# Nanobody mutants against a bacterial UPF0033 domain-containing protein

The target was a bacterial UPF0033 domain-containing protein, possibly a single domain of it, and the binder was a nanobody (VHH). All structures and binding effects here were estimated by computation, and only experiments could confirm them.

Target sequence: MVWNSDSHYSNTSSGNNATGHDLECDLRGLRCPMNWVRAKVWLETLPAGSVVRLRLDDARGARELPRAAEAEGYAVLDVVHDAKANEWQILLEK

Starting nanobody: QVQLQESGGGLVQAGGSLRLSCAASGSTDGISIWGWYRQAPGKQREFVAISIGPSTYEAGSVKGRFTISRDNAKNTVYLQMNSLEPEDTAVYYCNVYQGVREYWGQGTQVTVSA

Structure prediction before any mutation:
Amino acid sequence: MVWNSDSHYSNTSSGNNATGHDLECDLRGLRCPMNWVRAKVWLETLPAGSVVRLRLDDARGARELPRAAEAEGYAVLDVVHDAKANEWQILLEK
Amino acid sequence: QVQLQESGGGLVQAGGSLRLSCAASGSTDGISIWGWYRQAPGKQREFVAISIGPSTYEAGSVKGRFTISRDNAKNTVYLQMNSLEPEDTAVYYCNVYQGVREYWGQGTQVTVSA
Repeated sequence: MVWNSDSHYSNTSSGNNATGHDLECDLRGLRCPMNWVRAKVWLETLPAGSVVRLRLDDARGARELPRAAEAEGYAVLDVVHDAKANEWQILLEK
Repeated sequence: QVQLQESGGGLVQAGGSLRLSCAASGSTDGISIWGWYRQAPGKQREFVAISIGPSTYEAGSVKGRFTISRDNAKNTVYLQMNSLEPEDTAVYYCNVYQGVREYWGQGTQVTVSA
């Protein structure tokens, strides 16, 4: 299942009370490490256990951000290169 | 609130070294990101070095010459600047995040003469 492209339109049931939020942060236009700084500040606003999707257009950032997140105890669930959208998507759990 | 006090700036000849310090005081629990930025006359403020969790990052233009480090017991971040060049002349600012709140120091002048 591709969480990053379909989930925001497929929700027809009342799962909205889970610990998740609108779970996407758009980091395109930012280079490493500024994309990680912005992501981390945003993640501080979310409850533990939140599963989030980060959108990047910085190839170095897409390689390095997952390592930085793991070093701080986030779980990296997936890293996807979406060639049509010219972006990377990183799925994390806080 | 958090107050930041930079020190260690000054005039130095090219090739020299300086060490900047930034001490945080006030309600400092929860500071998680420490950074150094600089602004040269007529230019936008730019990233120099950042300490996030166990990781550090330096801008490409200063990598290998500048090193950020942190003393958590003293609530202080440092910037060791080696092999200084005239292009490093700027006001250097300390920055922290405490959760979503961002704080800036007043800045310290670094001037590198040829």

Residues are numbered sequentially along each chain, without an antibody numbering scheme.

The starting design sat on a mostly helical face of the target. Framework residue Phe47 rested on target Pro33 and Met34. From CDR2, Ile50 met target Met34 and Val37, Ile52 lay against Trp36, Val37 and Lys40, Pro54 touched Ala71, and Tyr57 covered Cys32 and Pro33. Ile33 of CDR1 leaned on target Lys40, while Tyr97 and Val100 of CDR3 shared target Val41. Each mutant was built on and compared with the reference, meaning the best design up to that point.

## 1. Y57M

The Y57M mutant was predicted to bind far more weakly than the starting design. Binder Tyr57 had lain against target Cys32 and Pro33, and with methionine there the complex could not be modelled reliably. Methionine is hydrophobic but flexible, and may have been a poor substitute for a flat ring against proline.

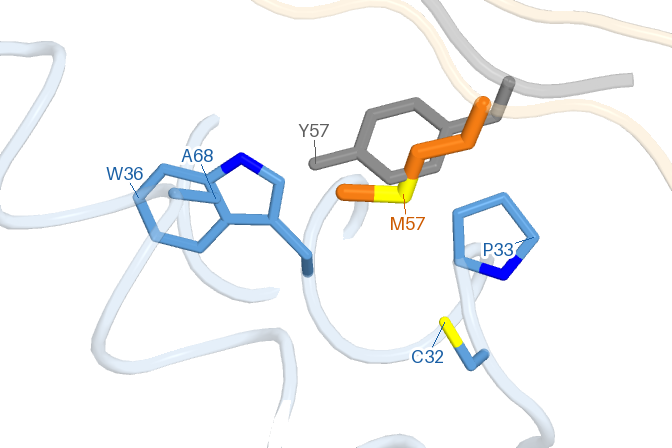
Y57M near target Cys32, Pro33, Trp36 and Ala68, with the old side chain gray, the new one orange and target residues blue, as in all close-ups. Dashes in these pictures mark polar contacts in a single prediction; the text goes by what most predictions agree on, which may be fewer bonds.

## 2. Y57A

With Y57A, the nanobody was expected to be a weaker binder. Alanine still touched target Pro33 but no longer reached Cys32, and binder Ile50 lost its contact with target Met34. Removing the ring apparently loosened the neighboring packing too. The contacts did not explain why alanine fared less badly than methionine.

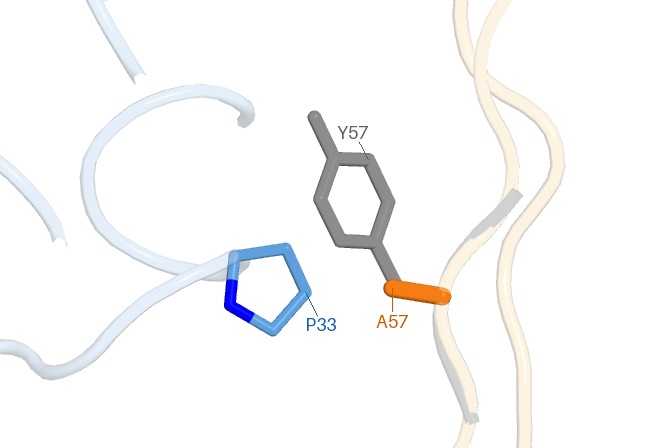
Y57A beside target Pro33, with the old binder superimposed on the new pose.

## 3. I50Y/Y57F

The double change I50Y/Y57F was predicted to bind much more weakly. Binder Ile50 had contacted target Met34 and Val37, and Tyr57 the adjoining Cys32 and Pro33, but the mutant had no dependable pose. Position 57 lost only a hydroxyl, whereas position 50 gained a bulky ring. Crowding was plausible, though this mutant alone could not separate the changes.

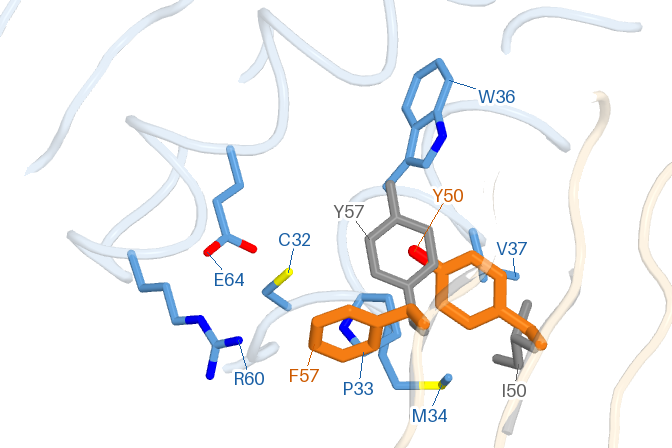
I50Y/Y57F overlaid on the earlier pose, with target Cys32, Pro33, Met34, Trp36, Val37, Arg60 and Glu64.

## 4. D29S/Y97L

D29S/Y97L was expected to be a far weaker binder. Asp29 in CDR1 had made no persistent contact with the target, while Tyr97 in CDR3 had rested on target Val41. The mutant's placement was uncertain. Losing the broad tyrosine ring seemed the likelier cause, although an indirect effect of Ser29 on its loop remained possible.

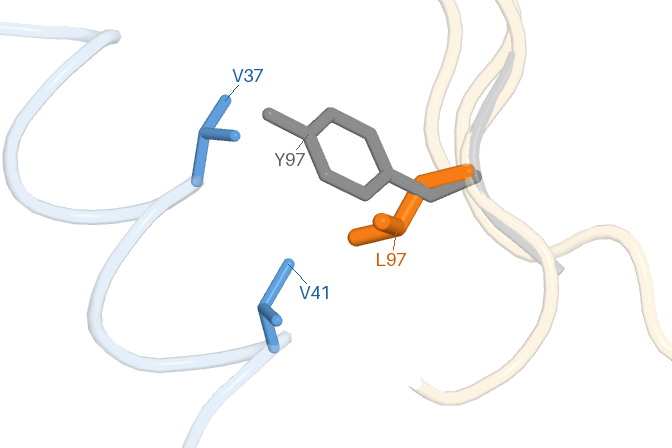
Y97L overlaid on the earlier pose, near target Val37 and Val41.

## 5. Y57H

Y57H was predicted to bind more weakly than the reference. Histidine kept the contact with target Pro33 but gave up Cys32, and binder Ile50 shifted from target Met34 to Pro33. A smaller, more polar ring probably covered this nonpolar patch less well than tyrosine.

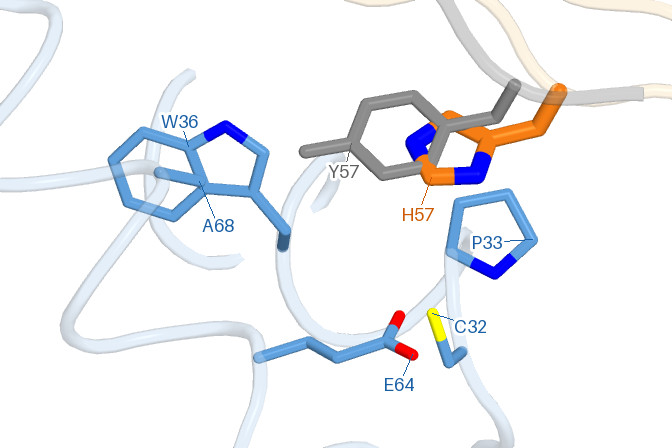
Y57H with target Cys32, Pro33, Trp36, Glu64 and Ala68.

## 6. Y57L

The nanobody carrying Y57L was expected to be a much weaker binder. Leucine replaced the ring that had covered target Cys32 and Pro33, and no trustworthy pose emerged. Together with methionine, this suggested that hydrophobicity alone was insufficient at binder position 57 and that shape mattered.

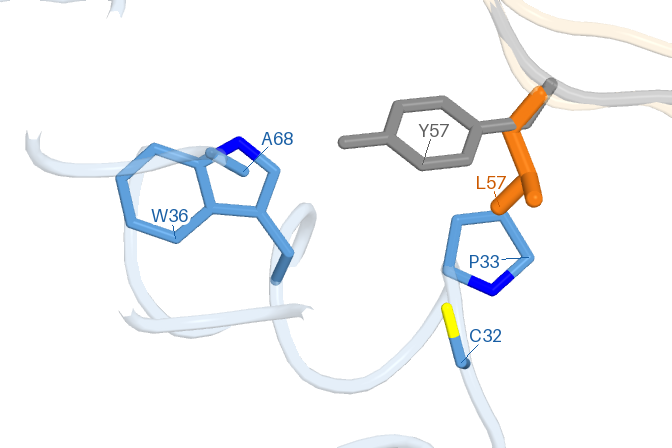
Y57L overlaid on the earlier pose, with target Cys32, Pro33, Trp36 and Ala68.

## 7. I33T

For I33T, the prediction was far weaker binding. Ile33 in CDR1 had leaned on target Lys40, whose side chain offers a hydrocarbon stem beneath its charged tip. Threonine is also branched, but shorter and more polar, and probably suited that stem poorly. The mutant could not be placed with confidence.

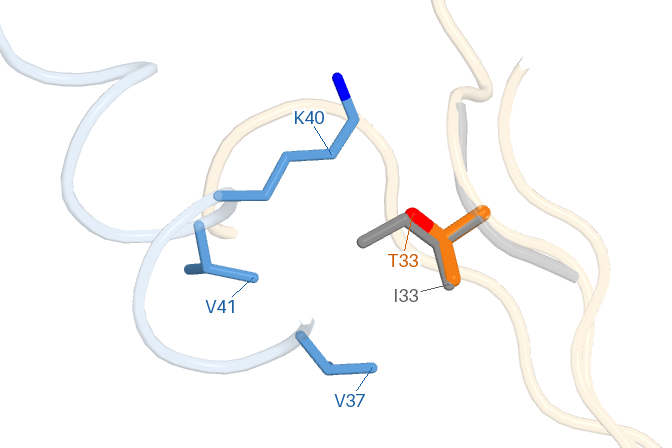
I33T overlaid on the earlier pose, near target Val37, Lys40 and Val41.

## 8. G53E/Y97M

The G53E/Y97M pair was predicted to bind much more weakly. Binder Gly53 had only grazed target Glu72, and Tyr97 had contacted target Val41; the mutant yielded no reliable arrangement. Glutamate could have repelled Glu72 or strained CDR2, while methionine removed a ring from the valine surface. Either or both might have been responsible.

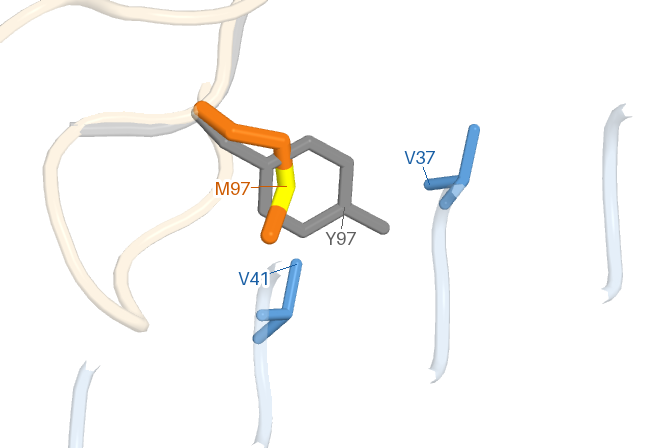
Y97M overlaid on the earlier pose, with target Val37 and Val41.

## 9. I50L/Y57F

I50L/Y57F was predicted to bind more tightly and became the reference. Binder Leu50 contacted target Pro33 and Met34, where isoleucine had met Met34 and Val37. Phe57 kept target Cys32 and Pro33 and added Trp36, while binder Ile33 picked up target Val37. The nonpolar side chains appeared to fit together better, though neither change could be credited alone.

This mutant differed from mutant 3 only at position 50. Alongside Phe57, leucine was therefore strongly preferred to tyrosine, presumably because space was limited.

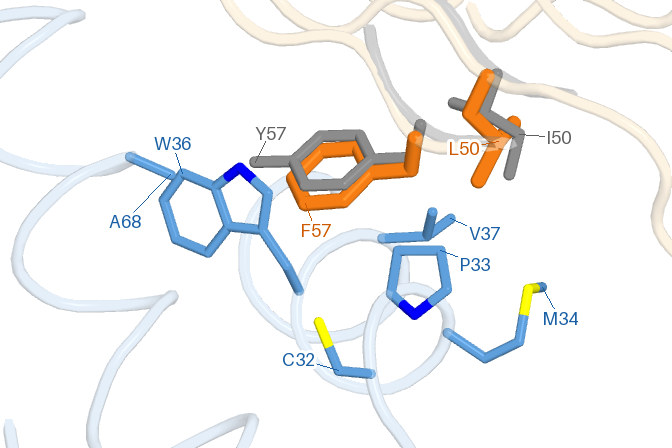
I50L/Y57F among target Cys32, Pro33, Met34, Trp36, Val37 and Ala68.

## 10. G53R/Y97D

Adding G53R/Y97D gave what was expected to be a far weaker binder. In the new reference, Tyr97 lay on both Val37 and Val41 of the target, and Gly53 still skimmed target Glu72. The mutant had no credible pose. Aspartate would be costly to bury against valines, and arginine might not have fitted in place of glycine despite the nearby opposite charge. Their effects were not separated.

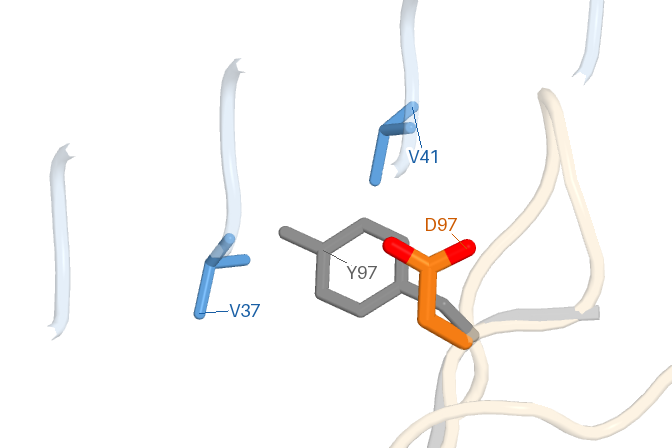
Y97D overlaid on the earlier pose, beside target Val37 and Val41.

## 11. S32Q

The single change S32Q was predicted to bind far more weakly. Ser32 in CDR1 had made only glancing contact with target Lys40 and Glu44. Glutamine could in principle hydrogen-bond to either, yet the complex was no longer modelled convincingly. The longer side chain may have lacked room or disturbed the loop beside binder Ile33.

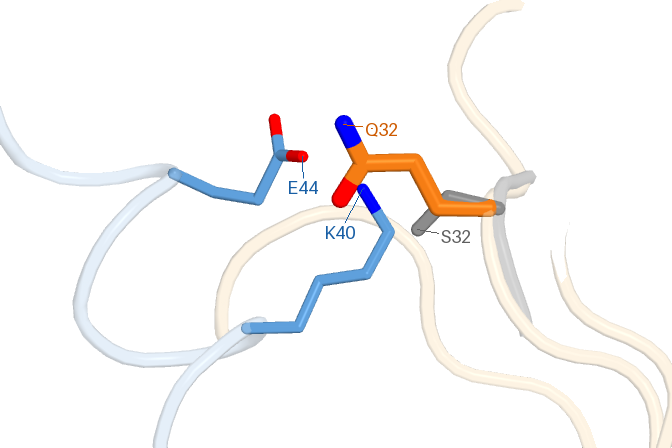
S32Q overlaid on the earlier pose, near target Lys40 and Glu44.

## 12. G99R

The G99R mutant was expected to be a stronger binder and took over as the reference. Like the glycine before it, Arg99 in CDR3 only brushed target Val41 and Glu44, and binder Pro54 lost a contact it had in the preceding reference with target Glu72. Direct contacts thus did not explain the gain. A positive charge near Glu44 may have helped at a distance, but no salt bridge was evident.

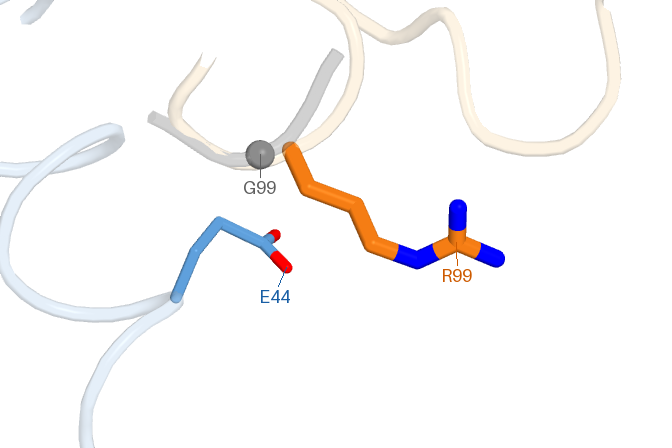
G99R near target Glu44.

## 13. F57L

With F57L, predicted binding was much weaker. Binder Phe57 had spanned target Cys32, Pro33 and Trp36, and leucine left the pose unresolved. This echoed mutant 6 in a different background, supporting the inference that the patch favored a broad aromatic face over a branched aliphatic chain.

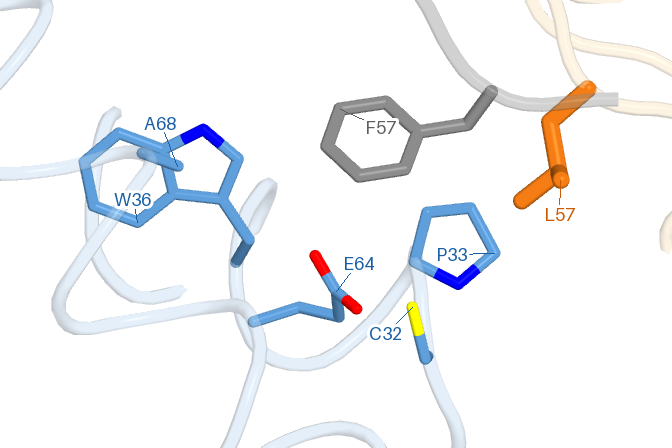
F57L with target Cys32, Pro33, Trp36, Glu64 and Ala68.

## 14. E58Y

E58Y was predicted to bind more tightly and was carried forward as the reference. Neither glutamate nor tyrosine at this CDR2 position touched the target consistently, so the contacts offered no explanation. Removing a negative charge or steadying the strand next to binder Phe57 were untested possibilities.

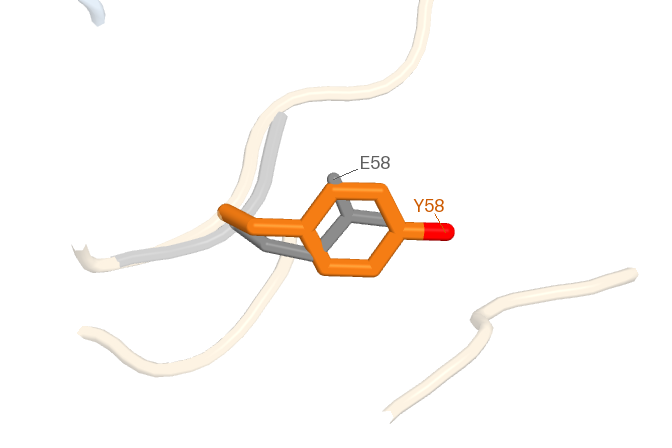
E58Y, with no target residue close enough to be drawn.

## 15. Y97F/R99D

Y97F/R99D was expected to be a much weaker binder. Phe97 preserved the tyrosine's contacts with target Val37 and Val41, but Asp99 brought a negative charge close to target Glu44. Binder Ser32 gained a hydrogen bond to Glu44, which evidently did not compensate. Repulsion and the loss of arginine were the natural suspects, although the missing hydroxyl at position 97 could also have contributed.

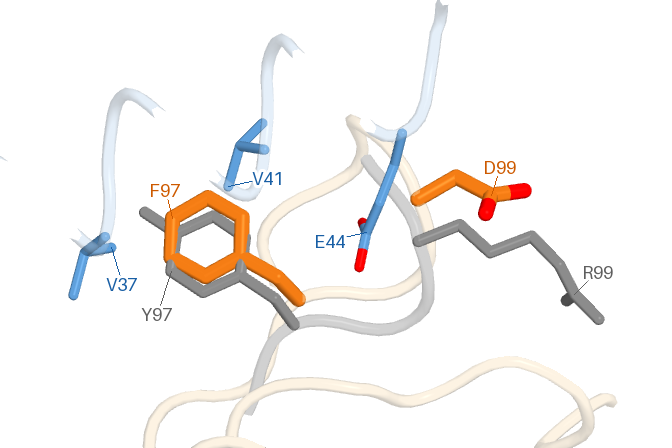
Y97F/R99D with target Val37, Val41 and Glu44.

## 16. R99G

Reverting to glycine with R99G was predicted to bind far more weakly. Both residues made only marginal contact with target Val41 and Glu44, so packing did not account for the drop. The result agreed with mutant 12, now with binder Tyr58 present. Arginine might have supplied favorable charge, or kept CDR3 less flexible than glycine did.

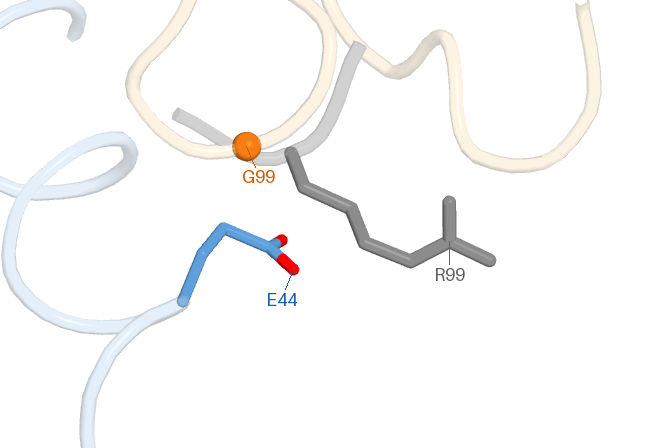
R99G near target Glu44.

## The final design

The best design was mutant 14, which carried I50L/Y57F/E58Y/G99R. It was expected to be a far stronger binder than the starting nanobody, and its interface was modelled with confidence.

Final nanobody: QVQLQESGGGLVQAGGSLRLSCAASGSTDGISIWGWYRQAPGKQREFVALSIGPSTFYAGSVKGRFTISRDNAKNTVYLQMNSLEPEDTAVYYCNVYQRVREYWGQGTQVTVSA

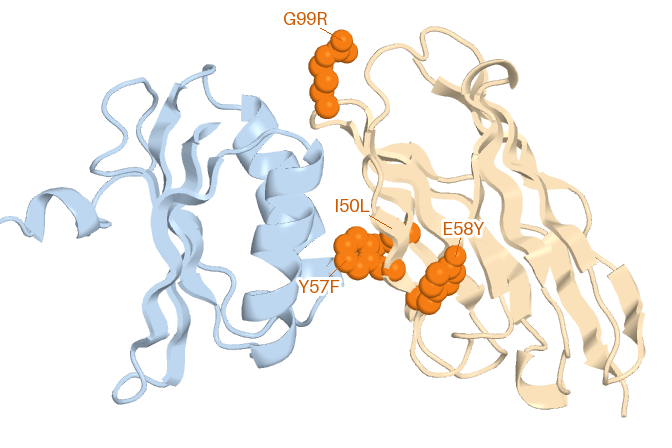
The whole final complex, with the target pale blue, the binder pale orange and side chains that differ from the start as orange spheres.

## What the predictions favored for this target

The predictions favored close nonpolar packing along the target from Cys32 to Val41. Binder position 57 did best with a six-membered aromatic ring, with phenylalanine covering target Cys32, Pro33 and Trp36. It was paired with leucine at position 50, which joined binder Phe47 on target Pro33 and Met34. Methionine, leucine, alanine and histidine at 57 were disfavored, as was tyrosine at 50.

Binder Ile33 on target Val37 and Lys40 was preferred to the more polar threonine. Tyr97 on target Val37 and Val41 appeared worth keeping, though it was never changed alone. Binder Ile52 on target Trp36 and Lys40, Pro54 on Ala71 and Val100 on Val41 completed the interface and, like Phe47, went untested.

At the binder's edges, the models favored arginine at 99, near target Glu44, and tyrosine at 58, both without a clear direct contact. They argued against glutamine in place of the small Ser32 and, less firmly because other changes came along, against an acid at 99 or large charged residues at 53. Binder Lys63 remained close to target Arg60, a like-charge pairing whose effect was not explored.